The target is a carboxymuconolactone decarboxylase-like domain-containing protein from Bacillales.

Target sequence: MNQCLQAIRDYKESVGVFQQMSPEFTQAYNEFTGVSFAEGSLSQKEKQLIALGVSLASQDEYCILYHTMEALHKGATEQEIYEALQVTAALRGGAAFSQLSLVRRALAVFKDQMQ

Starting minibinder sequence: SDKARDRAAAKVAKLMREAGLDDAADLLEKRMEEFKKDPDEEKMFDLYETLAEAIEDALEAAEGDEDAEAGLEEAQDALDDLFIYIFFNMPVNQ

This is the structural model for those sequences.
Amino acid sequence: MNQCLQAIRDYKESVGVFQQMSPEFTQAYNEFTGVSFAEGSLSQKEKQLIALGVSLASQDEYCILYHTMEALHKGATEQEIYEALQVTAALRGGAAFSQLSLVRRALAVFKDQMQ
Amino acid sequence: SDKARDRAAAKVAKLMREAGLDDAADLLEKRMEEFKKDPDEEKMFDLYETLAEAIEDALEAAEGDEDAEAGLEEAQDALDDLFIYIFFNMPVNQ
């Protein structure tokens, strides 16, 4: 199974376990994060780019994919995505570059689906 | 969106047929129609595994044939991209 698909499957299984164990927590968490990413003084695009930077710094494979895709859906350009990676590299060095393949996969998926 | 997904699925089916995997392409098209009526994540994971295995078996059979391998690798990449899109966009908050 592709690395991206495995990360997606692992995340969905983990979320499924949490939903089963703690449905009230999961609902509150989803509502809380929904408010966090809503349009505000920062656009939804800008919030997704911030989240992408955090995901890259944390080396969270699912979140790297998710927030790259969400940034693109909110109108981020490929250049803006790479600039978020550049900011992260300034703080975390080569560890940020090690995740480039996941970012590039998300970019490829978005462009193929939007053409 | 459903249009982007359908276009991606059509691309995969076309590449599969060009690579000689007509039965796999037919299965993909049938199961995508079923998915539209009844989105089921587990069935989609099962479909992905079935189609990915078909491509992998064909790659093994085509070992040493660079043109056949290239066509099958292109189908494999398109399959993976389609299913990354499908699984990523299945959560209710889409």
């Amino acid at each position: 199974m592709n690395q991206c698909l495995q990360a997606i499957r692992d995340y969905k299984e983990s979320v499924g376990v949490f939903q089963q164990m703690s449905p009230e927590f999961t609902q509150a968490y989803n509502e809380f994060t929904g408010v966090s990413f809503a349009e505000g003084s920062l656009s939804q695009k800008e919030k997704q780019l911030i989240a992408l930077g955090v995901s890259l710094a944390s080396q969270d494979e699912y979140c790297i994919l998710y927030h790259t895709m969400e940034a693109l859906h909110k109108g981020a350009t490929e250049q803006e995505i790479y600039e978020a990676l550049q900011v992260t590299a300034a703080l975390r060095g080569g560890a940020a570059f090690s995740q480039l393949s996941l970012v590039r996969r998300a970019l490829a998926v978005f462009k193929d689906q939007m053409q | 969106s459903d249009k982007a997904r359908d276009r991606a699925a059509a691309k995969v089916a076309k590449l599969m047929r060009e690579a000689g995997l007509d039965d796999a392409a037919d299965l993909l098209e049938k199961r995508m129609e079923e998915f539209k009526k009844d989105p089921d994540e587990e069935k989609m994971f099962d479909l992905y595994e079935t189609l990915a295995e078909a491509i992998e078996d064909a790659l093994e059979a085509a070992e040493g044939d660079e043109d056949a391998e290239a066509g099958l690798e292109e189908a494999q990449d398109a399959l993976d991209d389609l299913f990354i899109y499908i699984f990523f966009n299945m959560p209710v908050n889409q």

Nothing here is measured in an assay: all structures and effects on binding are model predictions.

The first mutant carries the binder substitutions A4N, I84L and Y85T, and it ranks worse than the start. In the start, I84 lies against target C4, L5, R105 and V109, while A4 and Y85 meet target Q113. The mutant cannot be placed reliably on the target, so there are no new contacts to explain the loss.

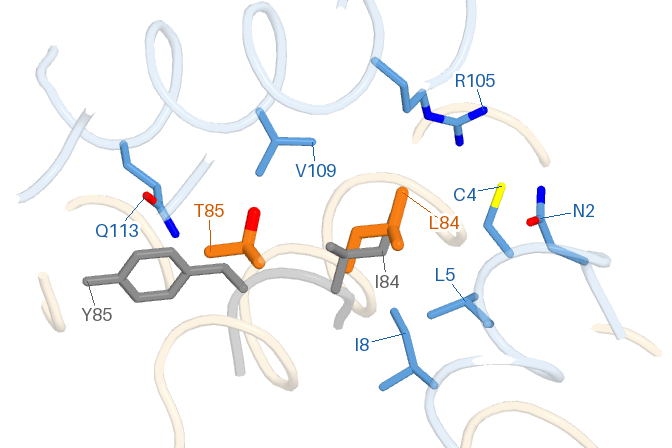
I84L and Y85T near target C4, L5, R105, V109 and Q113, with old side chains in gray, new ones in orange and target residues in blue. These views use one predicted model apiece and draw its polar contacts as dashes; the text follows the consensus of the predictions, so the two can differ.

A4N alone ranks about level with the start, which remains the running best. Asparagine rests against target Q113 as alanine does. The previous loss therefore probably involves I84L, Y85T or both.

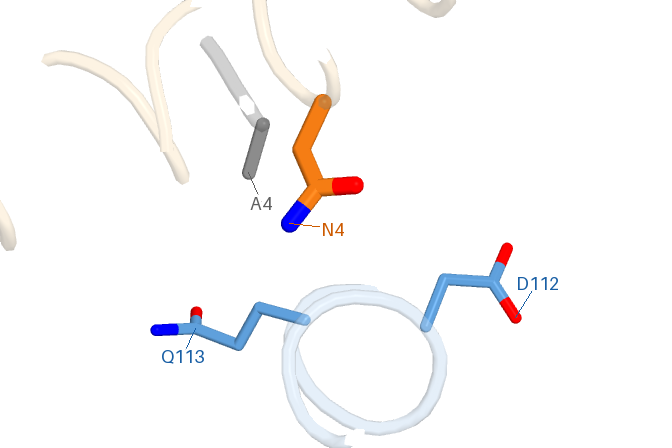
A4N beside target D112 and Q113.

With N93L, the prediction hardly moves. Neither side chain keeps a steady hold on the target from this loop position. Binder I84 and F87 pick up target I8, without evident benefit.

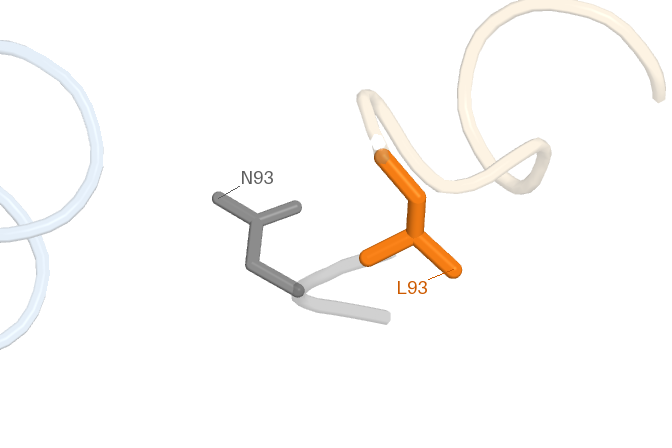
N93L, with the old binder overlaid on the new pose and no target residue near enough to draw.

F83R is expected to hurt badly. Binder F83 only grazes target L5, yet the mutant has no dependable placement. So slight a contact does not explain the loss; perhaps a charge is poorly tolerated beside the binder's hydrophobic face.

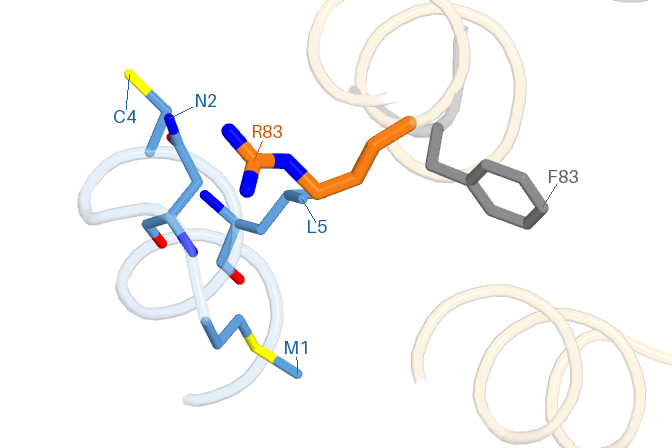
F83R overlaid on the earlier pose, near target M1, N2, C4 and L5.

F45W comes out ahead in the prediction and becomes the running best. Phenylalanine, on the binder's third helix, leans on target R9. Tryptophan keeps that contact and extends to target M1 and L5, suggesting that its larger ring covers nonpolar surface beyond phenylalanine's reach. Elsewhere, binder I84 gains target I8, Y85 gains target V109, and R7 hydrogen-bonds to the backbone of target D112.

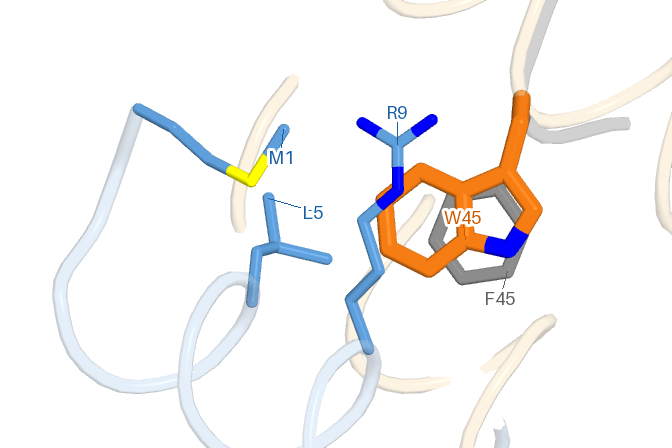
F45W with target M1, L5 and R9.

At the same position, W45R ranks worse. Arginine gives up the ring's close fit against target M1, L5 and R9, and merely brushes R9 and K12. A positive side chain is probably a poor match for both the nonpolar patch and its positive neighbours, and W45 stays.

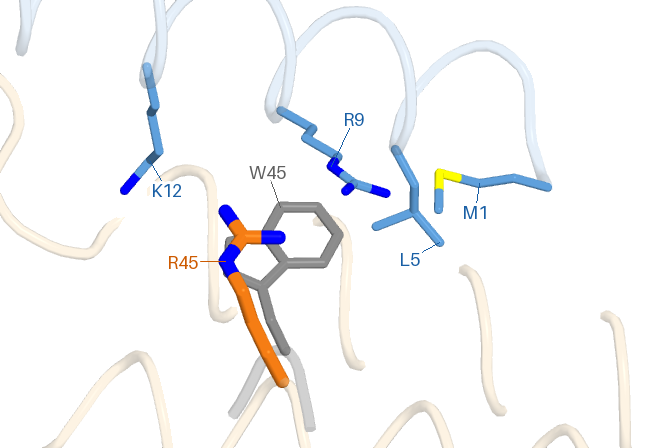
W45R with target M1, L5, R9 and K12.

Pairing D77E with F87Y is expected to hurt. Either acid at 77 makes only glancing contact with target R105. Tyrosine at 87 keeps target L5 and now presses against I8 and K12, but the hydrogen bonds from the binder backbone at 87 and 90 to target K12 disappear. Binder V92 also leaves target V15. A disturbed binder tail may be the cost, though neither substitution is tested alone.

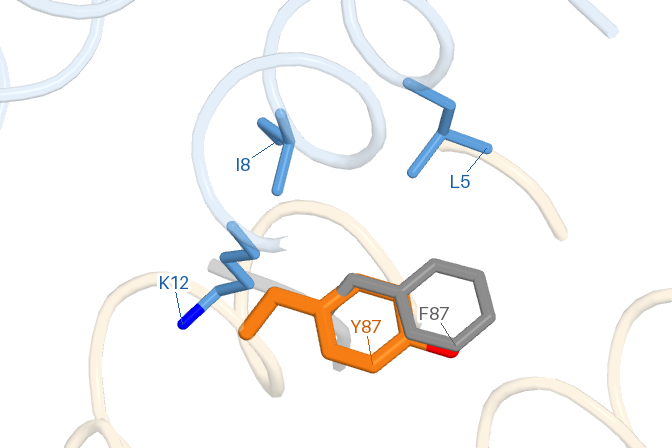
F87Y with target L5, I8 and K12.

The mutant with Y48I and D80N falls far behind in the prediction. In the running best, Y48 covers target M1 and L5, and D80 sits against target N2 and L5. The mutant's position on the target is too uncertain to interpret. Losing the broad ring at 48 is a plausible cause, but this pair cannot separate it from losing the charge at 80.

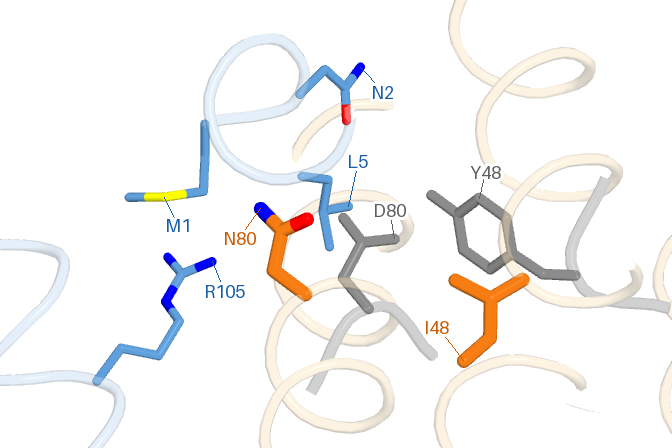
Y48I and D80N near target M1, N2, L5 and R105.

Together, E49I, Y85W and F88I rank better, and all three are carried forward. Position 49 loses its salt bridge to target R9. On the fourth helix, W85 meets target V109, F110 and Q113 as tyrosine does, and I88 takes over phenylalanine's pocket of target I8, Y62, L65, Y66, M69 and F110. Binder D80 regains a hydrogen bond to target N2. A better fit against the same partners is possible, but the contacts single out no substitution.

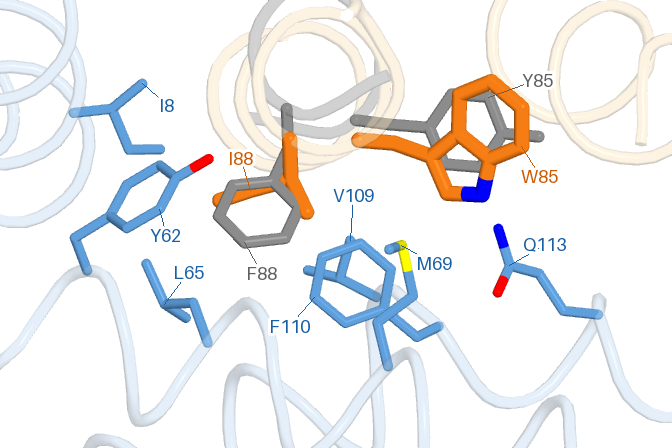
F88I and Y85W among target I8, Y62, L65, M69, V109, F110 and Q113.

Combining E41Q with I49W leaves the ranking about where it is. Q41 still lies along target K12 but forms no salt bridge, and W49 reaches target M1 in place of a faint contact with R9. Either these changes matter little or they offset each other, and neither is kept.

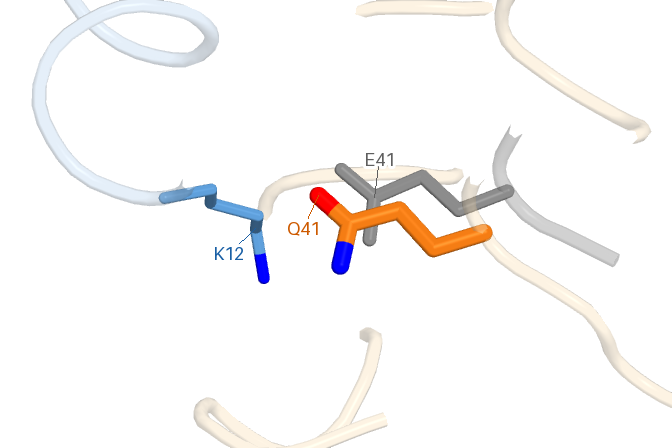
E41Q beside target K12.

D81N with I88M is expected to help, and this mutant becomes the running best. Asparagine replaces a salt bridge to target R105 with a hydrogen bond and stays against target V109, while binder D77 takes up a salt bridge to R105. Methionine contacts the same pocket residues as isoleucine, although its flexible chain may follow their shape more closely. The gain could come from either site or both.

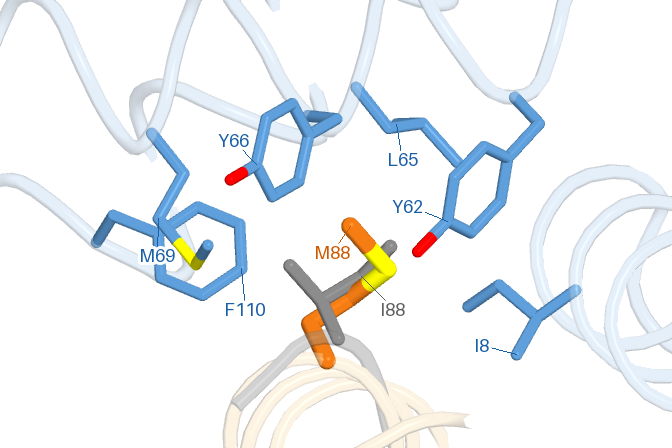
I88M among target I8, Y62, L65, Y66, M69 and F110.

A8M makes no appreciable difference to the prediction. On the first helix, methionine settles against target Q113, which alanine scarcely reaches. Extra contact at this polar end of the target seems to be worth little.

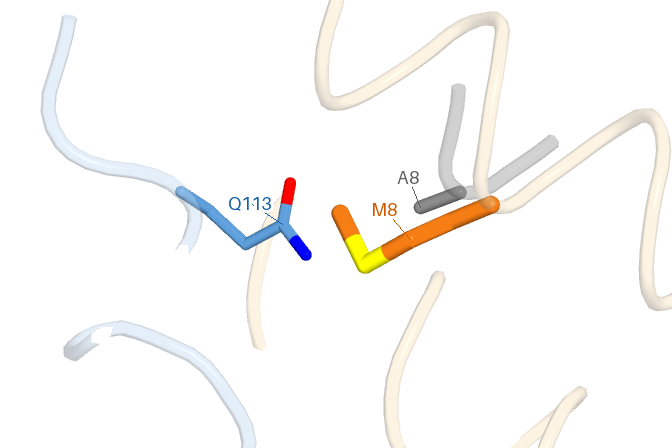
A8M beside target Q113.

The reversion I49E ranks about even with the running best. Glutamate restores the salt bridge to target R9, a residue that isoleucine only skims. This suggests that the bridge adds little overall, and that the earlier triple mutant owes its gain more to position 85 or 88. I49 stays.

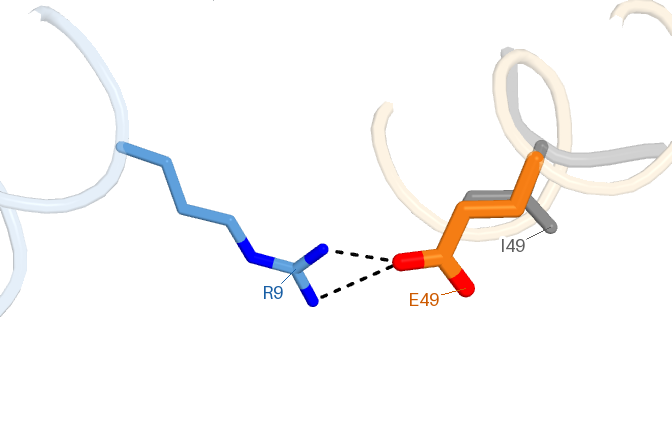
I49E beside target R9.

D80I and N93T together come out level. Isoleucine remains against target N2 but loses the hydrogen bond to it and the contact with target L5, while threonine largely withdraws from target Q19. Aspartate at 80 thus looks dispensable here, which points tentatively to Y48I in the earlier loss with D80N.

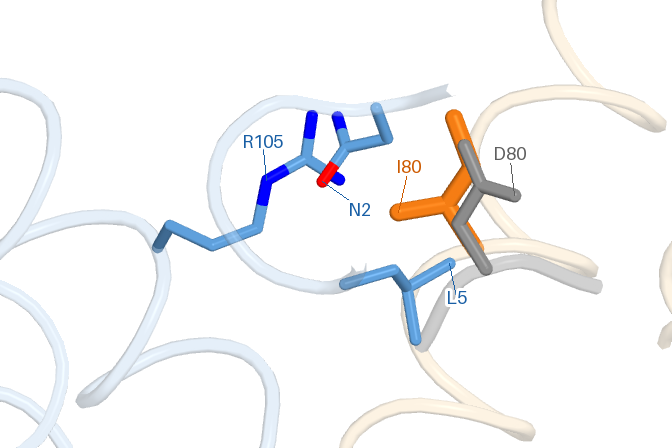
D80I with target N2, L5 and R105.

A mutant combining K3E, W85K and V92L is expected neither to help nor to hurt. Position 3 has no lasting target contact. K85 loses target F110 and Q113 but stays against V109 and hydrogen-bonds to its backbone, and L92 moves from target V15 to Y11 and K12. A ring at 85 is apparently not essential, at least in this combination.

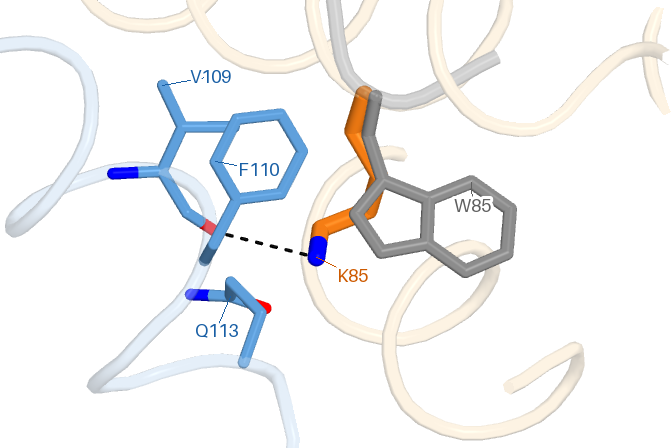
W85K with target V109, F110 and Q113.

With I84Y, N89G and N93T, the design ranks far worse. Tyrosine keeps all of isoleucine's partners, adding target L65 and a hydrogen bond to target N2. However, binder W45 loses target M1, M88 loses target M69, and positions 89 and 93 have no steady contact. The bulky ring may displace its neighbours, or glycine may loosen the end of the fourth helix. N93T is less suspect, since it is tolerated alongside D80I.

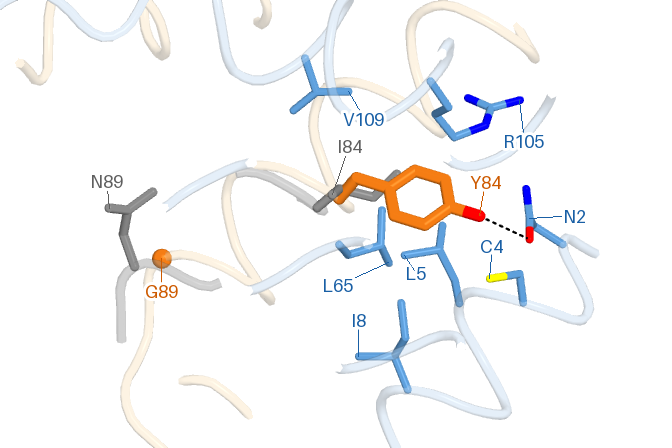
I84Y and N89G near target N2, C4, L5, I8, L65, R105 and V109.

For K3E with V92D, the prediction is essentially unchanged. Position 3 again forms no steady contact. Aspartate gives up valine's contact with target V15 and only approaches Y11, K12 and Y62, so the side chain at this loop position seems to contribute little.

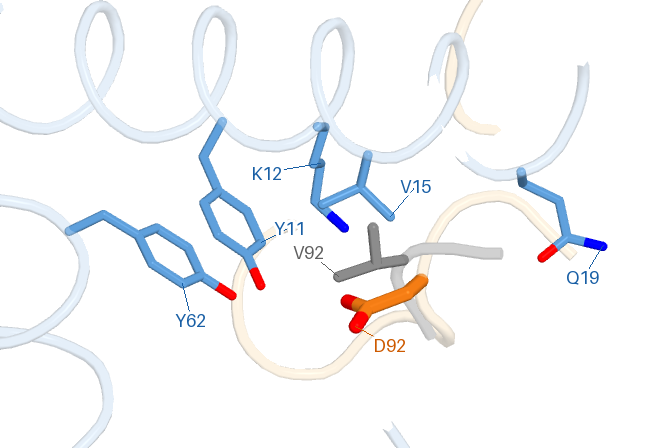
V92D near target Y11, K12, V15 and Y62.

The reversion W85Y roughly ties with the running best, and W85 is retained. Both rings lie against target V109, F110 and Q113 and hydrogen-bond to Q113. With the reversions at 49 and 85 each neutral, F88I is the likeliest source of their shared gain, although it is never tested alone and the background has since changed.

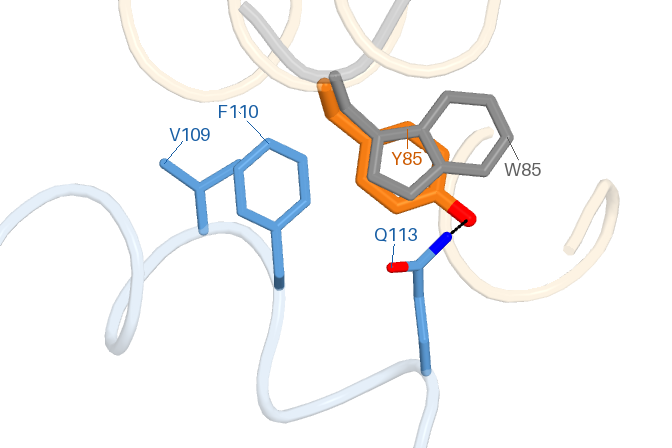
W85Y with target V109, F110 and Q113.

A4Q, F83I and N93Y together come out far behind in the prediction. Each adds contact: Q4 hydrogen-bonds to the backbone of target Q113, I83 closes in on target L5, and Y93 spans target V15 and Q19. Meanwhile, binder F87 shifts from target L5 to I8 and K12. These contacts do not clearly explain so large a loss, but together with F83R they hint that F83 helps position the binder's hydrophobic face.

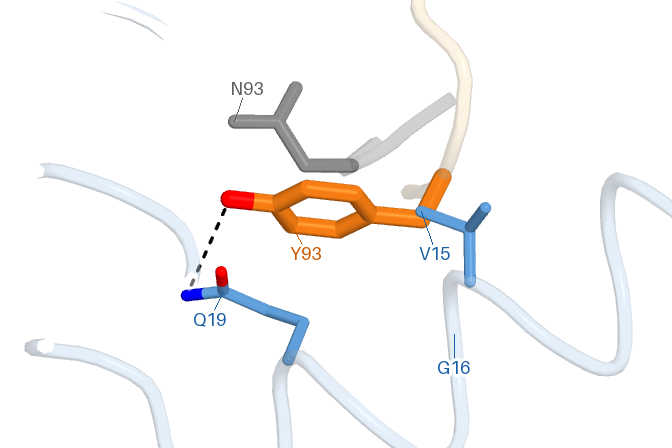
N93Y with target V15, G16 and Q19.

The best design overall is the one reached with D81N and I88M. It ranks far better than the start and differs from it by F45W, E49I, D81N, Y85W and F88M.

Final sequence: SDKARDRAAAKVAKLMREAGLDDAADLLEKRMEEFKKDPDEEKMWDLYITLAEAIEDALEAAEGDEDAEAGLEEAQDALDNLFIWIFMNMPVNQ

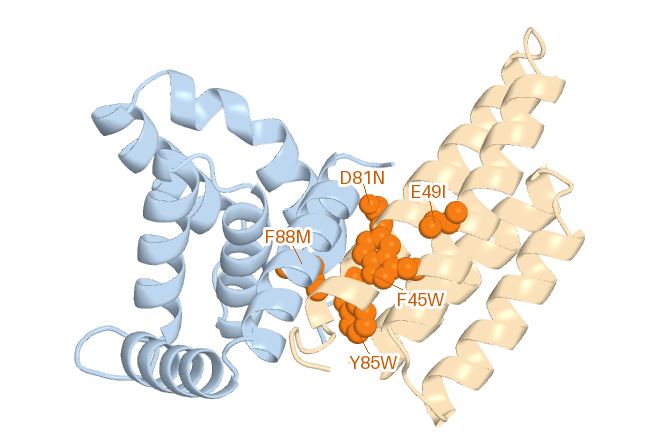
The final complex, with the target in pale blue, the binder in pale orange and the side chains that differ from the start as orange spheres.

The predictions favor a binder that presents a hydrophobic face from its third and fourth helices. Position 45 prefers a large aromatic spanning target M1, L5 and R9, and tryptophan there is the only gain shown by a single substitution. Evidence from combined substitutions supports keeping Y48 over target M1 and L5, I84 between target L5 and V109, and F87 against target L5 with its backbone bonded to target K12. At 88, it points to a nonaromatic hydrophobic side chain, methionine in the best design, for the pocket around target L65, Y66 and M69. Target R105 is served by polar partners, binder D77 and N81.

The predictions are more permissive at binder positions 8, 41, 49, 80, 85 and 92, where gaining or losing a contact often changes little. They disfavor arginine at 45 and both mutants that replace F83, along with combinations that shrink Y48, put tyrosine at 87, or exchange I84 for leucine or tyrosine. Added contacts appear useful only when the central hydrophobic fit is preserved.